# Reading a minibinder's interface with 8-oxoguanine DNA glycosylase

The surface our binder covers is a patchwork of loops and helices, where arginine and lysine lie among proline, aromatic rings and polar amides. It belongs to 8-oxoguanine DNA glycosylase/AP lyase, a DNA repair enzyme from the Bacteroidota/Chlorobiota group.

Target sequence: MKLTPKNDTLHELFERYQASKGEIQSKLAEFKNVPKEEHFYELCFCICTPQSKALHALKVVENLKTENFFLNPFDATDILRNPEHYIRFHNQKAKNLVSIQMQWSTIAHQLSLDTNAIQKRDWLSENIRGIGMEESAHFLRNIGEFGVAILDRHILKHLVELNVIDEYPVSMNRKLYLEIERKWKEFCEKVHIPMEEMDLLFWSMETGVILK

Starting minibinder, 94 residues: GLSPELQEMLAQSMEELRELRALTDDSEAFSSVLKAQYESFMENVEKAAGIDAELLERLSREARRQFRALTGAQFGAEPLAMFDEIDAEYRRRQ

A model of the two together, with the target as the first chain:
Amino acid sequence: MKLTPKNDTLHELFERYQASKGEIQSKLAEFKNVPKEEHFYELCFCICTPQSKALHALKVVENLKTENFFLNPFDATDILRNPEHYIRFHNQKAKNLVSIQMQWSTIAHQLSLDTNAIQKRDWLSENIRGIGMEESAHFLRNIGEFGVAILDRHILKHLVELNVIDEYPVSMNRKLYLEIERKWKEFCEKVHIPMEEMDLLFWSMETGVILK
Amino acid sequence: GLSPELQEMLAQSMEELRELRALTDDSEAFSSVLKAQYESFMENVEKAAGIDAELLERLSREARRQFRALTGAQFGAEPLAMFDEIDAEYRRRQ
Repeated sequence: MKLTPKNDTLHELFERYQASKGEIQSKLAEFKNVPKEEHFYELCFCICTPQSKALHALKVVENLKTENFFLNPFDATDILRNPEHYIRFHNQKAKNLVSIQMQWSTIAHQLSLDTNAIQKRDWLSENIRGIGMEESAHFLRNIGEFGVAILDRHILKHLVELNVIDEYPVSMNRKLYLEIERKWKEFCEKVHIPMEEMDLLFWSMETGVILK
Repeated sequence: GLSPELQEMLAQSMEELRELRALTDDSEAFSSVLKAQYESFMENVEKAAGIDAELLERLSREARRQFRALTGAQFGAEPLAMFDEIDAEYRRRQ
């Protein structure tokens, strides 16, 4: 993709990036510094967030930690369906939480391998129920493993606005995910903004804050 | 109409609301969960429409109609009134 004078959105993007760069880089450093002891609970968070509010998933994970779910797993359905921090699809998600606890030694081993983020994302999405391509990329970013795209609806909308992709996808499959990811990476390289920084920039433009 | 995926999401929303009603009579708890279910459902309708404004309007109208109809049919007049308030608030934020 080429930068052109008639793309005012790109000019606004650069101005916003310069204004937010310090905050963005500070948040990325936080992801890099998440202790390994917390990685299990980051995966729990990513199990809970699909179709649900991130703030609700944060409160659920706090409850799981308080109850020491990592060492003593239990059916978390009642925590997930609590109306104060309601998690949609709570019955299946509660099963998925127990499943990742039972598999955690295998998952931690895969994360420790000298493999790149793409290889780790592919393994996670193929082997963990409730964790697809997007959720796997989200998890890896949250534990400081960068280099995979988190293609949520906000990112996709920005990619269309910047002409990185021609149209918003009606549906997503693995082949299309990888194609969009490649174009996104190429764009980030051309504008000299790392993809993980651009991700947080787009989110700050939507919400006014940077959350995980 | 709505895609098979959106129809399945709607059915799941109603199932989860029925499960809540079986556990408690708390109207504020039901309203809170109804809101979460509706907002999540409408976000998926928006995802299905992408950036096509005409498609968004058409899908949103049908989605609201179906969600409202099922809320009334399965839970009655008080939840239907809750839905109308929730929907009005959702539309103001659009």

Binder helix 1 runs past target R81, Y86, R88, F89 and N91. Helix 2 shares Y86 and R88 and reaches target Q51, K53, P83 and R153. Every structure and binding effect here is a computed prediction, not an experimental finding. Each mutant is built from and compared with the incumbent, the best design so far.

## 1. E39K

Binder E39, on helix 2, forms a salt bridge with target K53. Does E39K strengthen binding?

Result: No, predicted binding gets far weaker. The mutant cannot be reliably placed on the target, plausibly because reversing the charge turns attraction into repulsion.

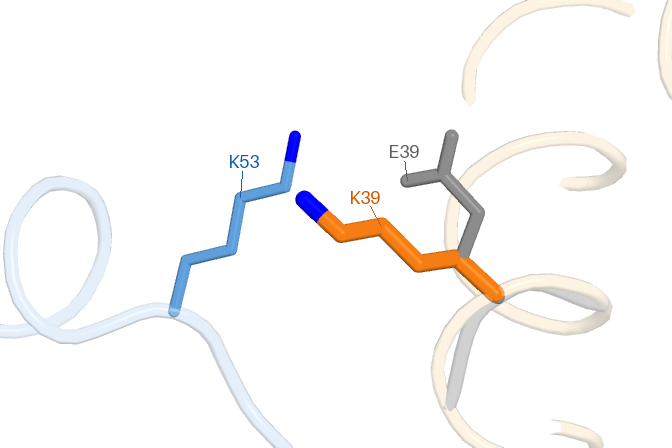
E39K laid onto the incumbent's pose near target K53, with the old side chain gray, the new one orange and target residues blue. Each close-up shows one of several predicted models, with close polar atoms joined by dashes; only those that persist from model to model count as bonds in the text.

## 2. L23Y

Binder L23, on helix 1, rests against target R81. What affinity change should we expect from L23Y?

Result: None to speak of is predicted, so leucine stays. Tyrosine leans on the same arginine, and its ring apparently adds little.

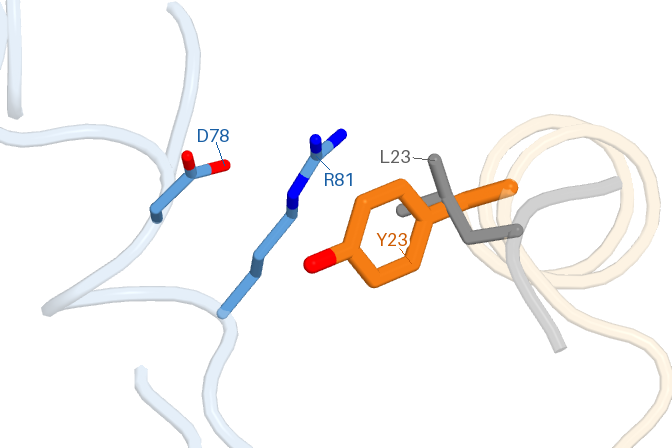
L23Y with target D78 and R81.

## 3. Q37E

Binder Q37, on helix 2, hydrogen-bonds to target Y86 and R88 and lies against the latter. Suppose we can afford only mutants that improve binding. Does Q37E qualify?

Result: It doesn't; computed binding goes down sharply, and no convincing complex emerges. An acid beside arginine looks attractive, but glutamate lacks the amide's hydrogen-bond donor and may be costly to bury.

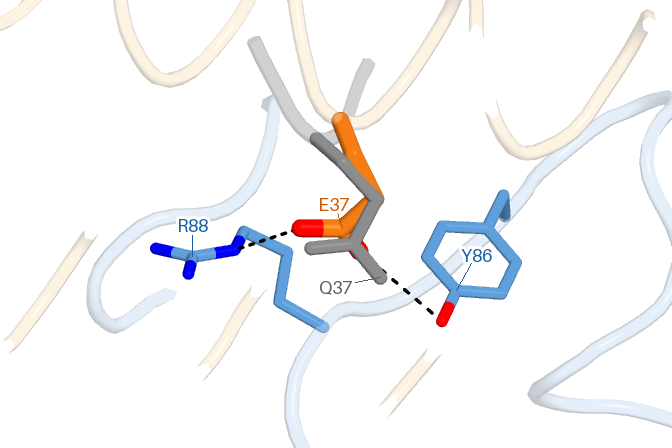
Q37E with target Y86 and R88.

## 4. E19M

Binder E19, on helix 1, hydrogen-bonds to target N91. Is E19M a good idea or a bad one?

Result: A bad one; predicted binding drops steeply. The binder's placement becomes uncertain, perhaps because methionine cannot replace that polar link.

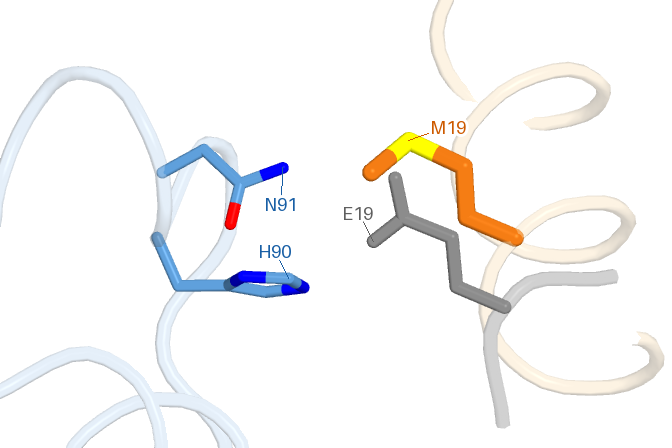
E19M with target H90 and N91.

## 5. E46K

Binder E46, on helix 2, makes a salt bridge with target R153. Does E46K tighten binding?

Result: Yes, modelled binding strengthens, and this becomes the incumbent. The lysine lies against R153 despite their like charges, while binder E43 takes over the salt bridge, which may compensate. Binder K35 also comes near target K53, another like-charge pairing, so the contacts explain the gain only partly.

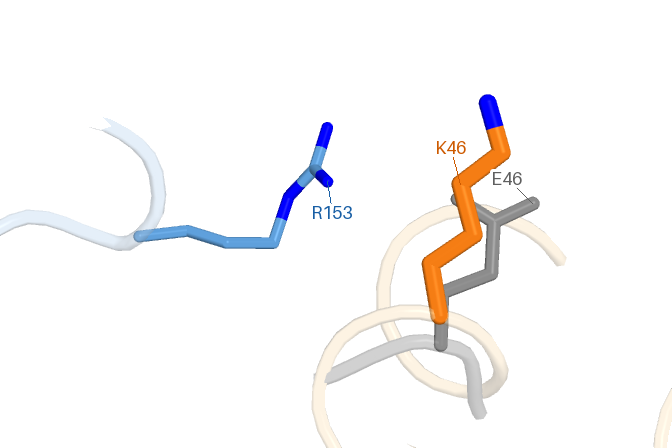
E46K with target R153.

## 6. K47E

Binder K47, on helix 2, only grazes target R153 and Y168. How should K47E change affinity?

Result: Hardly at all, by prediction, so the incumbent stands. Glutamate settles against R153 without forming a salt bridge, which may be why the opposite charge earns nothing.

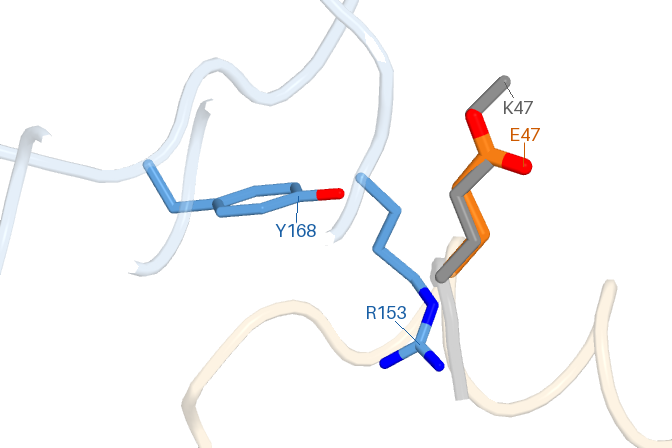
K47E with target R153 and Y168.

## 7. S32L

Binder S32, on helix 2, hydrogen-bonds to the backbone of target P83. If only improvements fit our budget, does S32L qualify?

Result: It qualifies; predicted binding goes up greatly, and S32L joins the incumbent. Leucine gives up the hydrogen bond and nestles against P83. Covering the nonpolar proline ring is probably worth more than a bond that water can also supply.

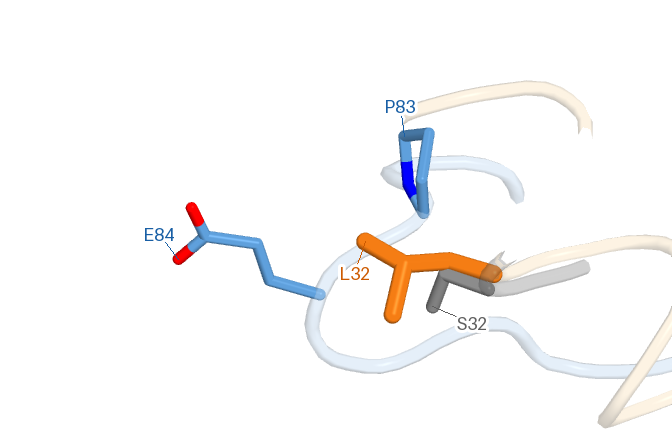
S32L with target P83 and E84.

## 8. A29V

Binder A29, a turn earlier on helix 2, also touches target P83. Is A29V a good move or a bad one?

Result: A bad one; computed binding falls a long way, leaving no trustworthy bound arrangement. Branched valine may crowd this spot, and it suits helices less well than alanine.

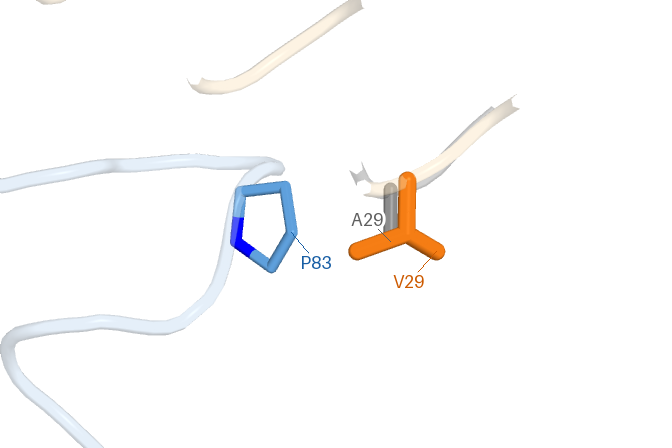
A29V with target P83.

## 9. S40Y

Binder S40, on helix 2, hydrogen-bonds to target R88 and to both backbone and side chain of target Q51. Does S40Y strengthen binding?

Result: No, predicted binding gets much weaker. Tyrosine presses against target Q51, S52, K53 and R88, and hydrogen-bonds to target H56 and the K53 backbone. Those contacts alone don't explain the loss, though the bulky ring may strain the surrounding fit.

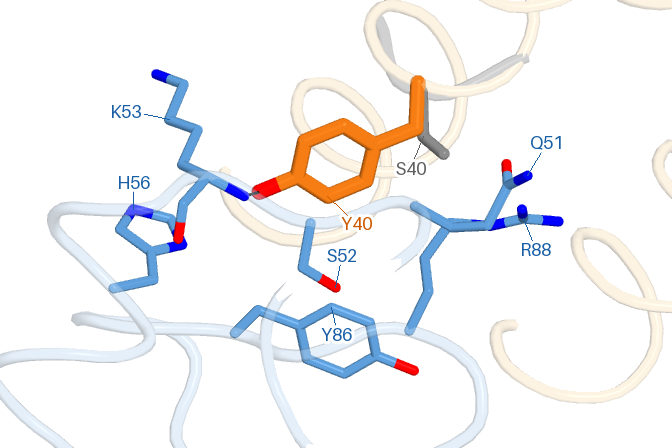
S40Y with target Q51, S52, K53, H56, Y86 and R88.

## 10. M9S

Binder M9, on helix 1, hydrogen-bonds through its backbone to target R88. What is the expected affinity change for M9S?

Result: An increase is predicted, and M9S is carried forward. Serine keeps the backbone bond and also engages R88 with its hydroxyl, the likely source of the gain.

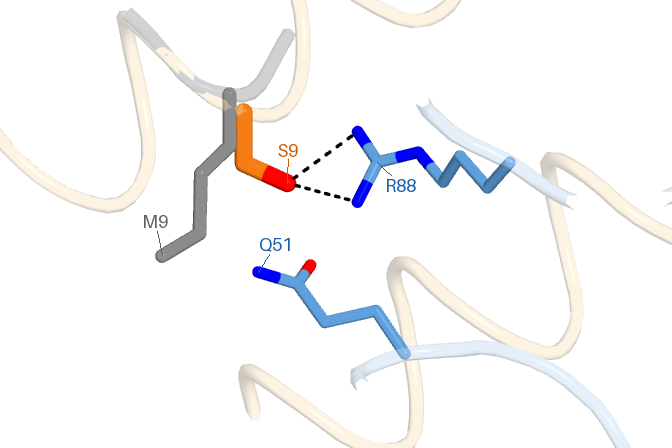
M9S with target Q51 and R88.

## 11. S40G

In this incumbent, binder S40 hydrogen-bonds to the backbone of target Q51. Does S40G earn a place in a budget reserved for gains?

Result: It doesn't; modelled binding is flat, and the incumbent is unchanged. Glycine's backbone bonds to target R88, while binder S9 loses its backbone bond to that arginine and binder Q37 its packing against it. These changes may simply cancel.

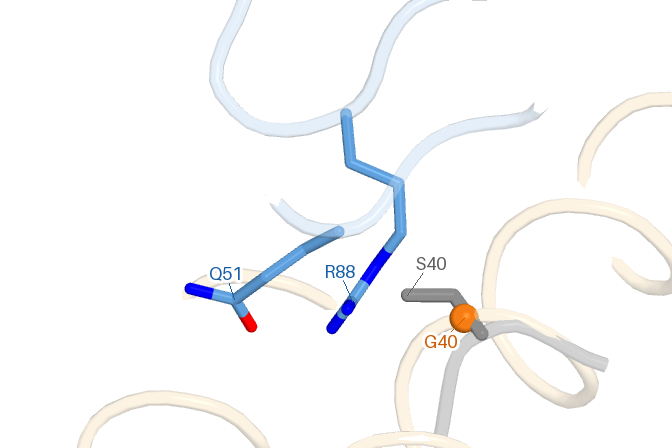
S40G with target Q51 and R88.

## 12. A29V+Q37M

Binder A29 sits against target P83, while binder Q37 hydrogen-bonds to target Y86 and R88. Is A29V+Q37M a good idea or a bad one?

Result: A bad one; predicted binding drops heavily. Valine still touches P83, and methionine meets Y86 and R88 without hydrogen bonds. Target R88 gains a salt bridge to binder E16 but loses its bonds to binder S9. The missing amide may matter, yet A29V was already damaging alone, so we cannot assign Q37M its share.

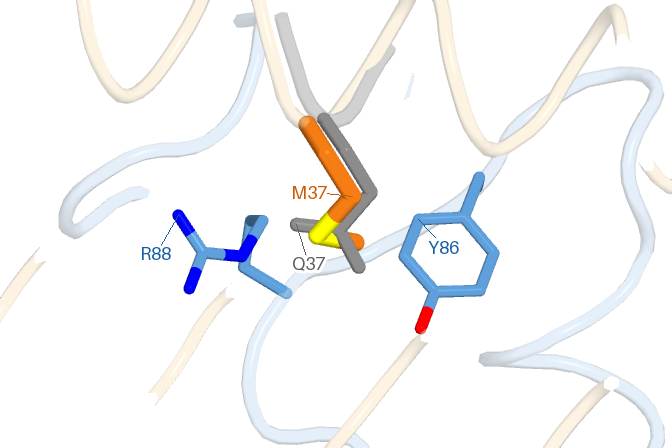
The Q37M mutation of the pair, with target Y86 and R88.

## 13. E16H

Binder E16, on helix 1, hydrogen-bonds to target Y86 and the backbone of target F89. Does E16H strengthen binding?

Result: No, computed binding is far weaker, with no dependable docking. Histidine probably cannot match the reach and geometry that let a carboxylate accept bonds from both partners.

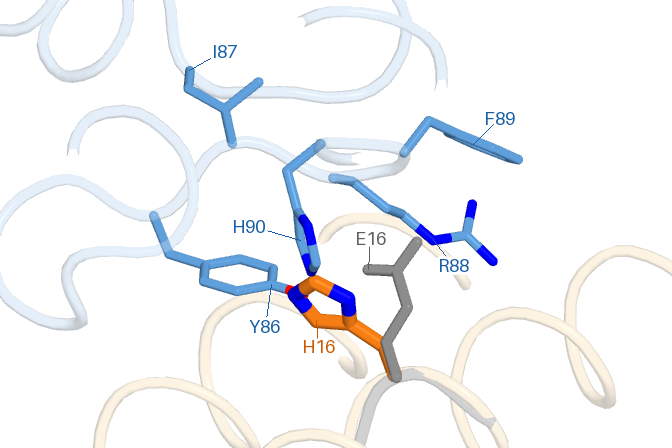
E16H laid onto the incumbent's pose, with target Y86, I87, R88, F89 and H90.

## 14. V33K

Binder V33, on helix 2, tucks against target P83 and Y86. What should V33K do to affinity?

Result: A large decrease is predicted. No clear binding mode remains, likely because a long, charged side chain fits poorly against these rings.

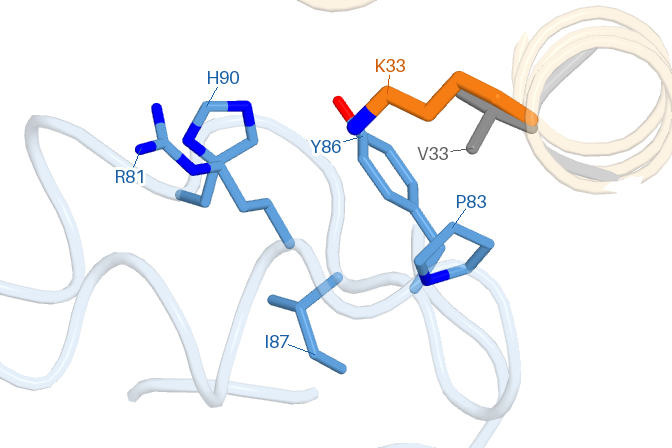
V33K laid onto the incumbent's pose, with target R81, P83, Y86, I87 and H90.

## 15. S40G+N44E

On helix 2, binder S40 hydrogen-bonds to the backbone of target Q51, and binder N44 to its side chain. If we pay only for stronger binding, does S40G+N44E qualify?

Result: It qualifies; predicted binding goes up, and both mutations are kept. Glutamate bonds to and rests on Q51 and adds a salt bridge to target R88, which glycine's backbone also engages. Among other shifts, binder E16 and Q37 gain packing on target F89 and Y86 respectively, while binder E43 loses its bridge to target R153. Since S40G alone was neutral, N44E probably drives the gain, though it may need the room glycine leaves.

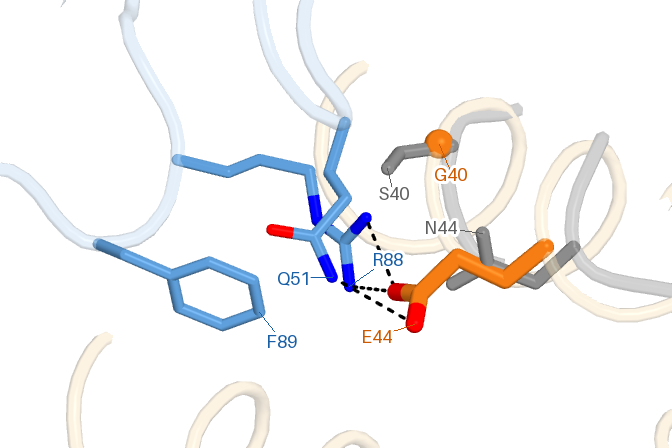
S40G+N44E with target Q51, R88 and F89.

## What does this target want?

The best design in the series is M9S+S32L+S40G+N44E+E46K. It is predicted to bind far better than the start, with a confidently modelled interface.

Final sequence: GLSPELQESLAQSMEELRELRALTDDSEAFSLVLKAQYEGFMEEVKKAAGIDAELLERLSREARRQFRALTGAQFGAEPLAMFDEIDAEYRRRQ

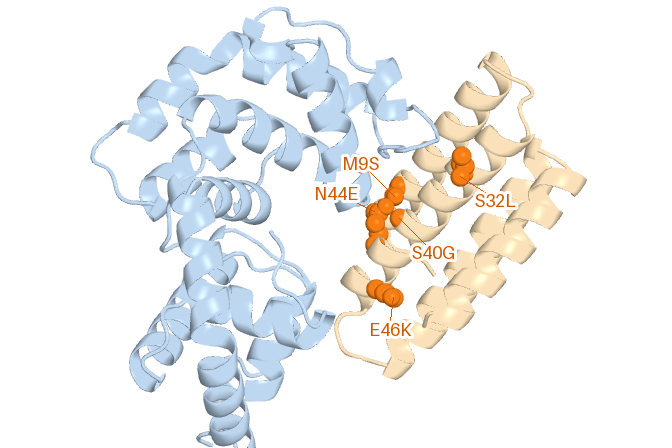
The whole final complex, with the target pale blue, the binder pale orange and side chains that differ from the start as orange spheres.

The predictions favor polar partners around target R88: serine at binder position 9, glutamine at 37 and glutamate at 44, with a small residue at 40. Over target P83 and Y86, they favor nonpolar side chains of fitting size, namely binder A29, L32 and V33. They also favor keeping binder E16 for target Y86 and F89, E19 for target N91 and R81, and E39 for target K53.

Binder positions 23 and 47 tolerate the mutations tried, and 46 prefers lysine to glutamate even beside target R153, so charge matching alone is an unreliable guide. The predictions argue against added bulk at 29 or 40, lysine at 33 or 39, and giving up the hydrogen-bonding groups at 16, 19 and 37.